# Reshaping a nanobody against a Paenibacillus glycoside hydrolase-like domain

An asparagine on a target helix reaches out and hydrogen bonds to the backbone of a nanobody loop. It belongs to the Rv2525c-like glycoside hydrolase-like domain-containing protein from Paenibacillus, and the nanobody is our 116-residue starting design. All structures and binding changes here come from a computer model judging predicted interfaces, with nothing measured.

The target sequence, possibly one domain of the protein: MAAGVSTGIRVNTTTKASCMVSSGLTFVGRYYKPSVAGSYEDRLQKPEAQTISNAGMSIFSIYQYDARSTASFTSAQAHTDGATAVNQAVAAGQPTGTAIYFAVDYDATASDLSNIIVPYFKIVKTYLDSYGYQLGVYGGYRTTITVGAAIPSIYRFQTDSWSNGQADPSRRLYQYTHNTAICSSTMDKVESIGSFGGWKL

The starting nanobody: EVQLVESGGGLVQPGRSLTLSCAASGFTGSIFATGWYRQAPGKQRELVAAIIRGLKFYADSVKGRFTISRDNAKNSIYLQMNSLRPEDTALYYCAALLRGESSFYWGQGTQVTVSS

Numbering runs sequentially along each chain, without an antibody scheme. The asparagine is target N87, and its backbone partners are L98, G100 and E101 in the binder's CDR3. Binder F32, I52, F57 and F104 rest on helical target residues, including A83, Y127 and Y131, while binder S102 and S103 meet the target loop around S35. Each round modifies the best design so far, called the reference.

Round 1. Problem: Is G54T expected to keep, gain or lose binding? Solution: It is likely to gain binding. Neither glycine nor threonine at this CDR2 position makes lasting contact with the target, so the contacts leave the improvement unexplained. G54T joins the reference.

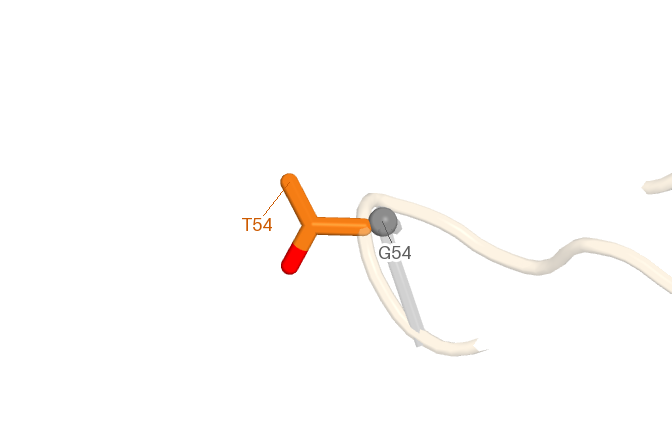
G54T, with no target residue near enough to draw; close-ups show the old side chain in gray, the new in orange and target residues in blue. Each close-up shows one of several predicted models, with close polar atoms joined by dashes; the text goes by what most predictions agree on, which may be fewer bonds.

Round 2. Problem: Does G100L make a better binder than the reference? Solution: No, it is predicted to be far poorer. The CDR3 glycine hydrogen bonds through its backbone to target N87, whereas leucine gives up that bond and leans on target A91. Glycine's flexibility may let the loop turn toward the asparagine. G100 stays.

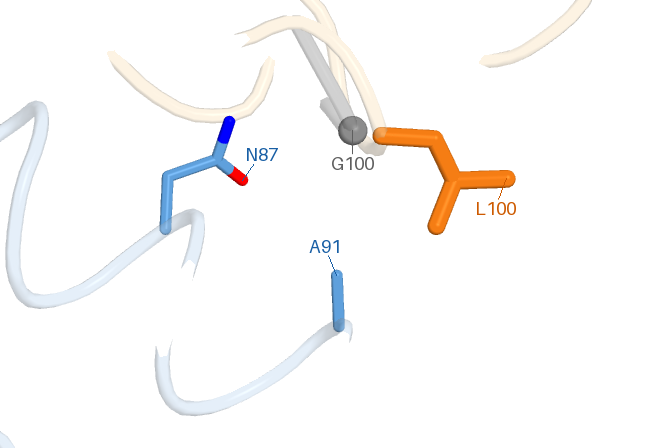
G100L beside target N87 and A91.

Round 3. Problem: What does F32L do to affinity? Solution: Predicted affinity falls sharply. In CDR1, phenylalanine lies against target V86, N87 and Y131; leucine trades V86 for A83. Binder I52 also loses target A83, and binder S102 loses its contact with target P34 and its hydrogen bond to Y40. The broad ring probably fills this spot better than leucine can, and it is retained.

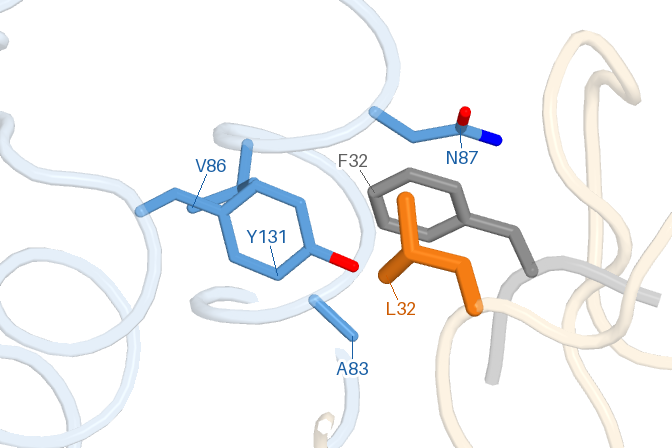
F32L among target A83, V86, N87 and Y131.

Round 4. Problem: Should S102E be avoided? Solution: Yes, modelled binding drops steeply. The CDR3 serine nestles against target P34 and Y40, hydrogen bonding to Y40 and the S35 backbone. Glutamate instead rests on S35 and brings its negative charge close to target E41. Repulsion and extra bulk are plausible causes, and the reference stands.

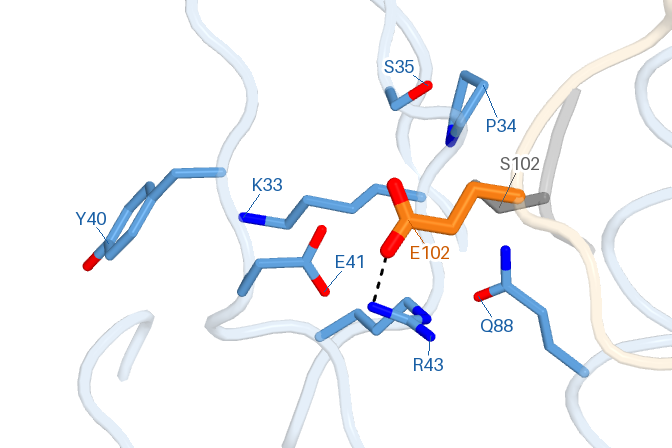
S102E near target P34, S35, Y40 and E41.

Round 5. Problem: Would R53M + L98E keep, gain or lose binding? Solution: The pair is expected to lose a great deal. CDR2 position 53 still touches target Y131, and CDR3 position 98 keeps its backbone bond to target N87, although binder I52 slips off target A83. These contacts explain little. Both substitutions make the binder more negative, which might matter, but neither can be singled out and neither is kept.

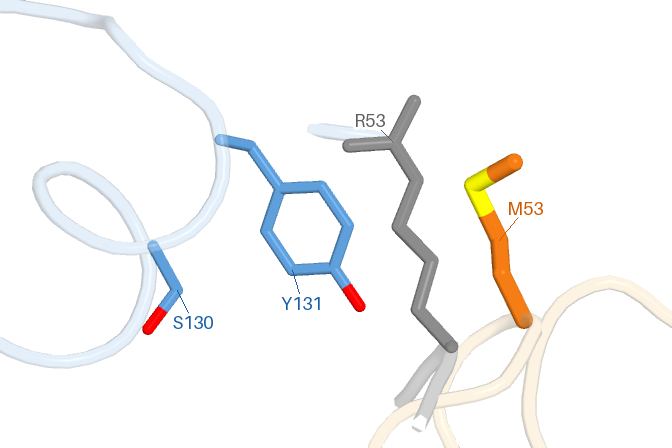
R53M next to target S130 and Y131.

Round 6. Problem: Does F57Y + E101Y improve on the reference? Solution: No, computed binding is much weaker. CDR2 residue 57 moves from target H79, T126 and Y127 to I123. In CDR3, Y101 keeps the backbone bond to target N87, but binder L98 and G100 lose theirs. Binder I52 leaves target A83, while binder F104 gains target H79. The loosened hold on N87 may be the cost, whichever substitution causes it. Both are dropped.

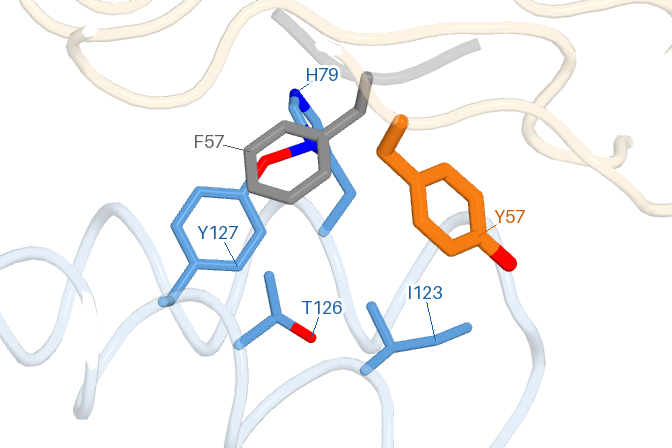
F57Y with target H79, I123, T126 and Y127.

Round 7. Problem: How does F57M affect affinity? Solution: Predicted affinity increases. Where phenylalanine touches target H79, T126 and Y127, methionine settles against Y127, so added contact does not explain the gain. Perhaps a flexible nonpolar chain fits between these helices more comfortably than a rigid ring. F57M is carried forward.

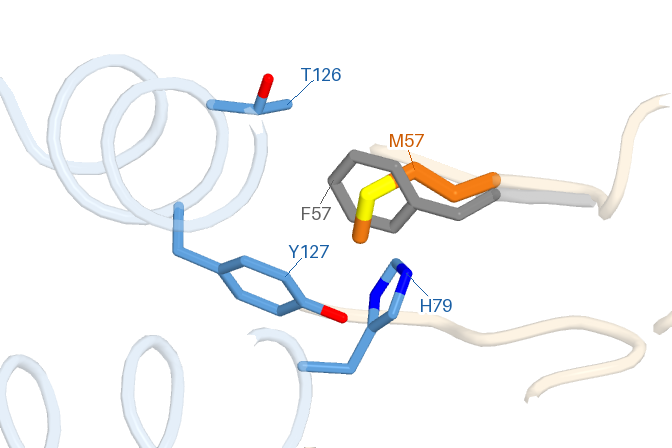
F57M with target H79, T126 and Y127.

Round 8. Problem: Is F104Q a substitution to avoid? Solution: Yes, binding is predicted to fall heavily. The CDR3 phenylalanine covers target T80 and A83, whose methyl groups suit a nonpolar partner. With glutamine, the model cannot place the binder reliably, so lost hydrophobic packing is only an inference. F104 stays.

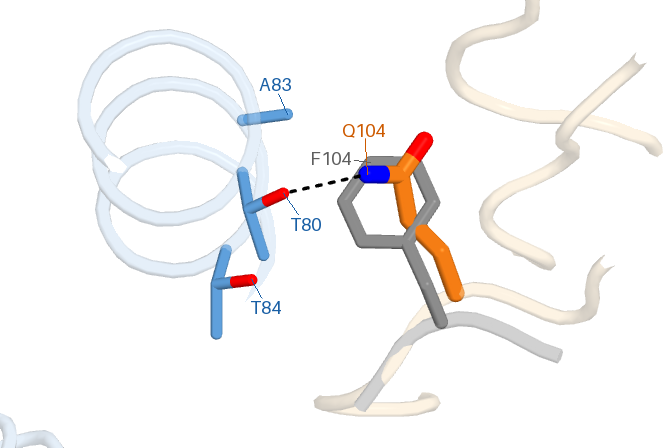
F104Q with target T80, A83 and T84.

Round 9. Problem: Should we expect I52F + S102A to keep, gain or lose binding? Solution: A gain is expected. In CDR2, F52 keeps isoleucine's contacts with target Y127 and Y131 and adds A83, V86 and S130. In CDR3, A102 stays on target S35, exchanges P34 and Y40 for R43, and makes a backbone hydrogen bond to Q88. Binder framework residue Y37 also picks up target T80. This round alone cannot divide the credit, and both substitutions enter the reference.

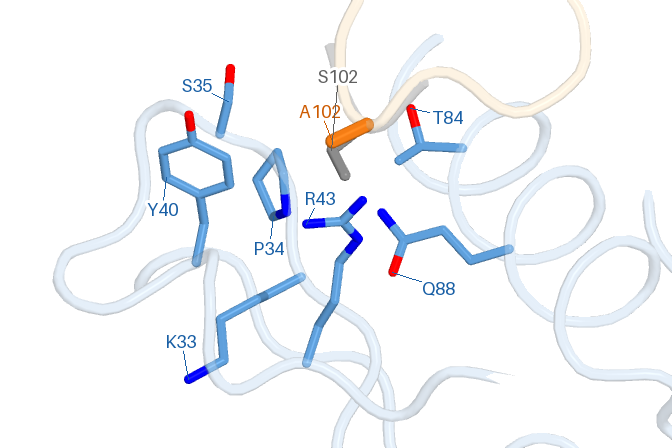
S102A amid target P34, S35, Y40, R43 and Q88.

Round 10. Problem: Is the F104W version a better binder than the reference? Solution: No, they are predicted to be on par. Tryptophan preserves the packing against target T80 and A83 and adds hydrogen bonds to T84 and the T80 backbone, while binder S103 loses its bond to the target S35 backbone. Either aromatic ring seems to serve, and the reference keeps F104.

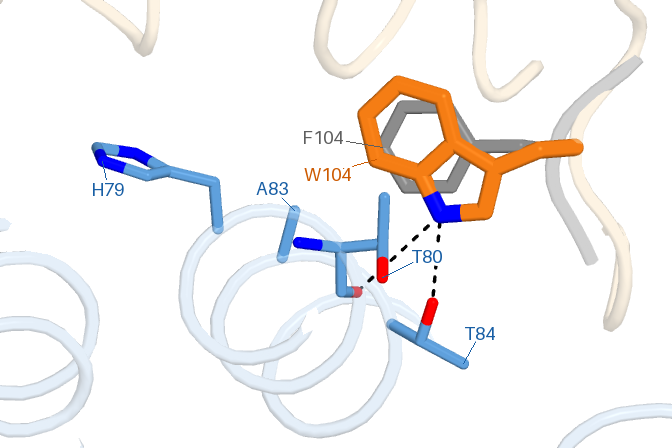
F104W against target H79, T80, A83 and T84.

Round 11. Problem: What is the effect of A33W + S103Y on affinity? Solution: Modelled affinity decreases. In CDR1, alanine only grazes target A83, whereas tryptophan presses on A83 and Y127 and hydrogen bonds to the latter. In CDR3, tyrosine merely brushes target S35, giving up serine's hydrogen bonds there. Binder Y37 and W106 also lose target T80, and binder F104 loses target A83. Either bulky newcomer could be disturbing the fit, and the pair is set aside.

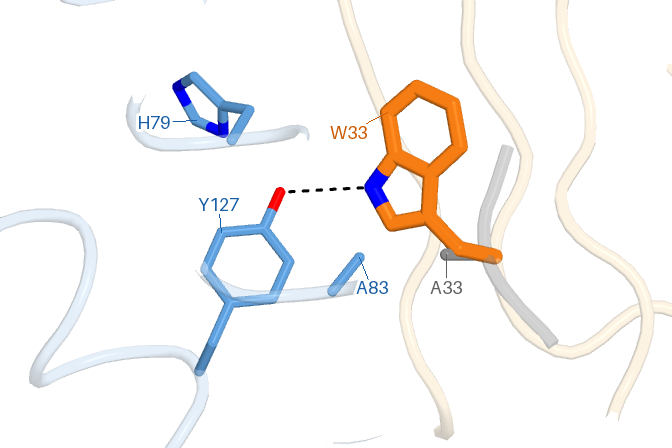
A33W near target H79, A83 and Y127.

Round 12. Problem: Should F52I be avoided? Solution: Not necessarily, since it is neutral for predicted binding. Restoring isoleucine keeps target Y127 and Y131 but releases A83, V86 and S130, while binder A102 gains target P34. Because this variant holds level without the ring, S102A probably supplies most of the gain in round 9. The reference retains F52.

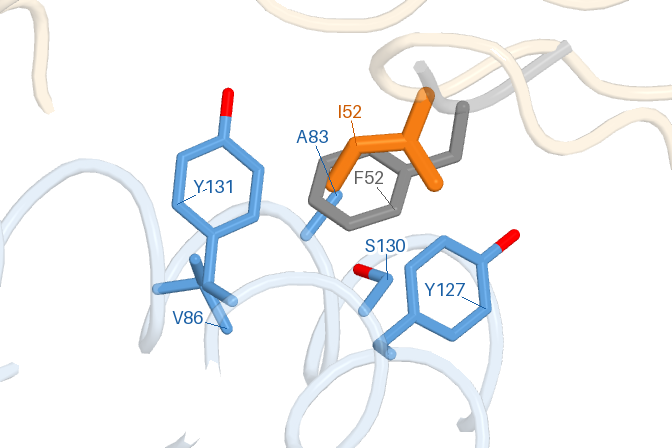
F52I with target A83, V86, Y127, S130 and Y131.

Round 13. Problem: Is F32T + F104S likely to keep, gain or lose binding? Solution: A large loss is predicted. T32 hydrogen bonds to target N87 in place of the ring's packing on V86, N87 and Y131, and binder S104 loses target A83 and hardly reaches T80. The nanobody shifts: its F52 leaves target S130 and Y131 for N87, its R53 bonds to N87, its L55 meets S130, and its Y37 loses T80. The new contacts apparently cannot replace the aromatic packing, though each substitution's share is unknown. Neither is kept.

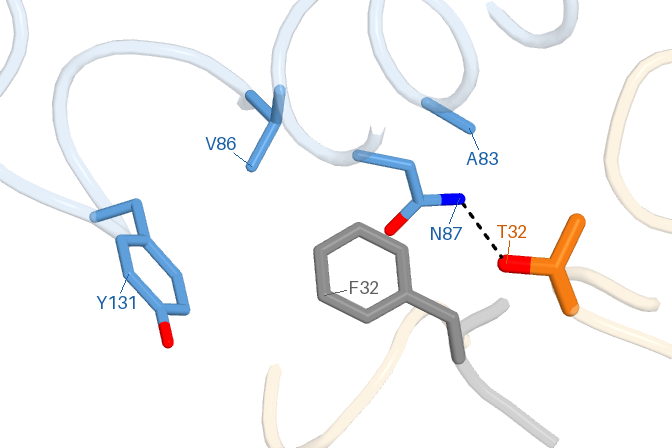
F32T with target A83, V86, N87 and Y131.

Round 14. Problem: Does F52Y bind better than the reference? Solution: No, computed binding is about equal. Tyrosine rests on target Y127 and hydrogen bonds to its backbone, giving up A83, V86, S130 and Y131. Position 52 appears to accept several sizable, largely nonpolar side chains. F52 stays.

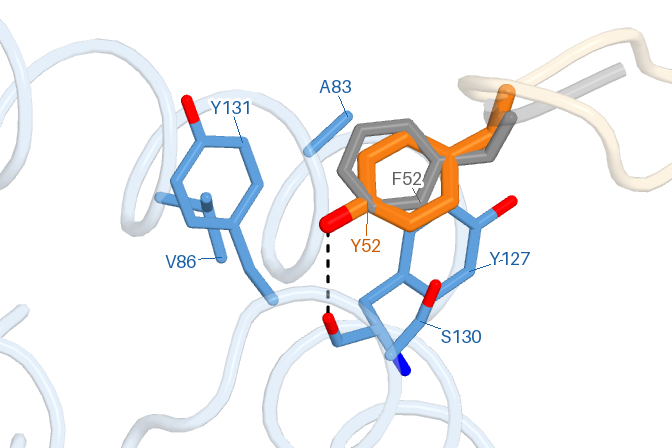
F52Y with target A83, V86, Y127, S130 and Y131.

Round 15. Problem: How does affinity respond to F32A + L97D? Solution: Predicted affinity drops greatly. In the reference, F32 covers target V86, N87 and Y131, and CDR3 residue L97 lies on target A83 and N87. The variant has no dependable modelled position. Removing a ring and putting a charge into a largely nonpolar patch could each hurt, and both substitutions are discarded.

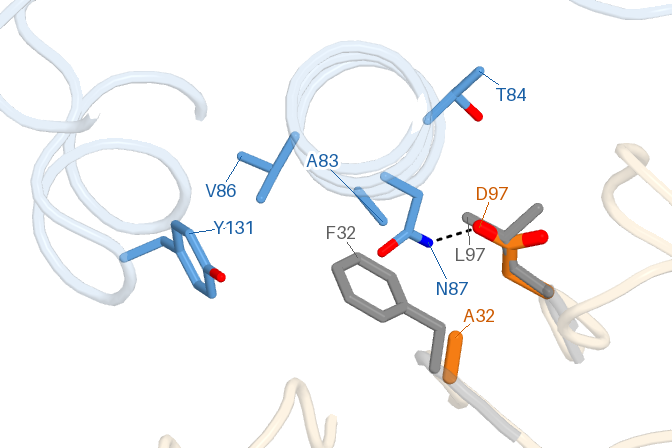
F32A + L97D with target A83, T84, V86, N87 and Y131.

The best design overall is the reference from round 9, carrying I52F + G54T + F57M + S102A. It is predicted to bind far better than the start, and its interface is modelled with confidence.

Its sequence: EVQLVESGGGLVQPGRSLTLSCAASGFTGSIFATGWYRQAPGKQRELVAAIFRTLKMYADSVKGRFTISRDNAKNSIYLQMNSLRPEDTALYYCAALLRGEASFYWGQGTQVTVSS

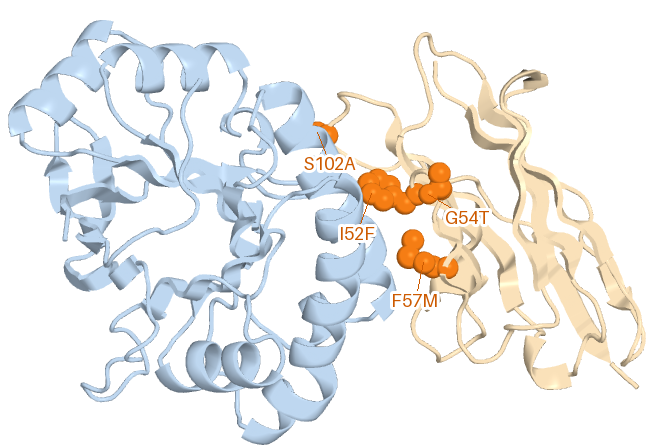
The final complex, with the target in pale blue, the binder in pale orange and side chains that differ from the start as orange spheres.

So what does this target want? The predictions favor aromatic cover for its helices: phenylalanine at binder position 32, over target V86, N87 and Y131, and phenylalanine or tryptophan at 104, over target T80 and A83. They also favor a CDR3 whose backbone hydrogen bonds to target N87, with glycine at 100. Facing the target's S35 loop, small alanine looks best at 102. The best design also keeps L97 and S103, though neither is tested alone. In CDR2, methionine is preferred at 57 and threonine at 54, while 52 accepts isoleucine, phenylalanine or tyrosine.

The same predictions argue against shrinking binder F32, replacing F104 with a nonaromatic polar residue, putting leucine at 100, or placing an acid at 102 near target E41. Extra contacts alone are a poor guide, since a side chain can gain them while its neighbors lose theirs.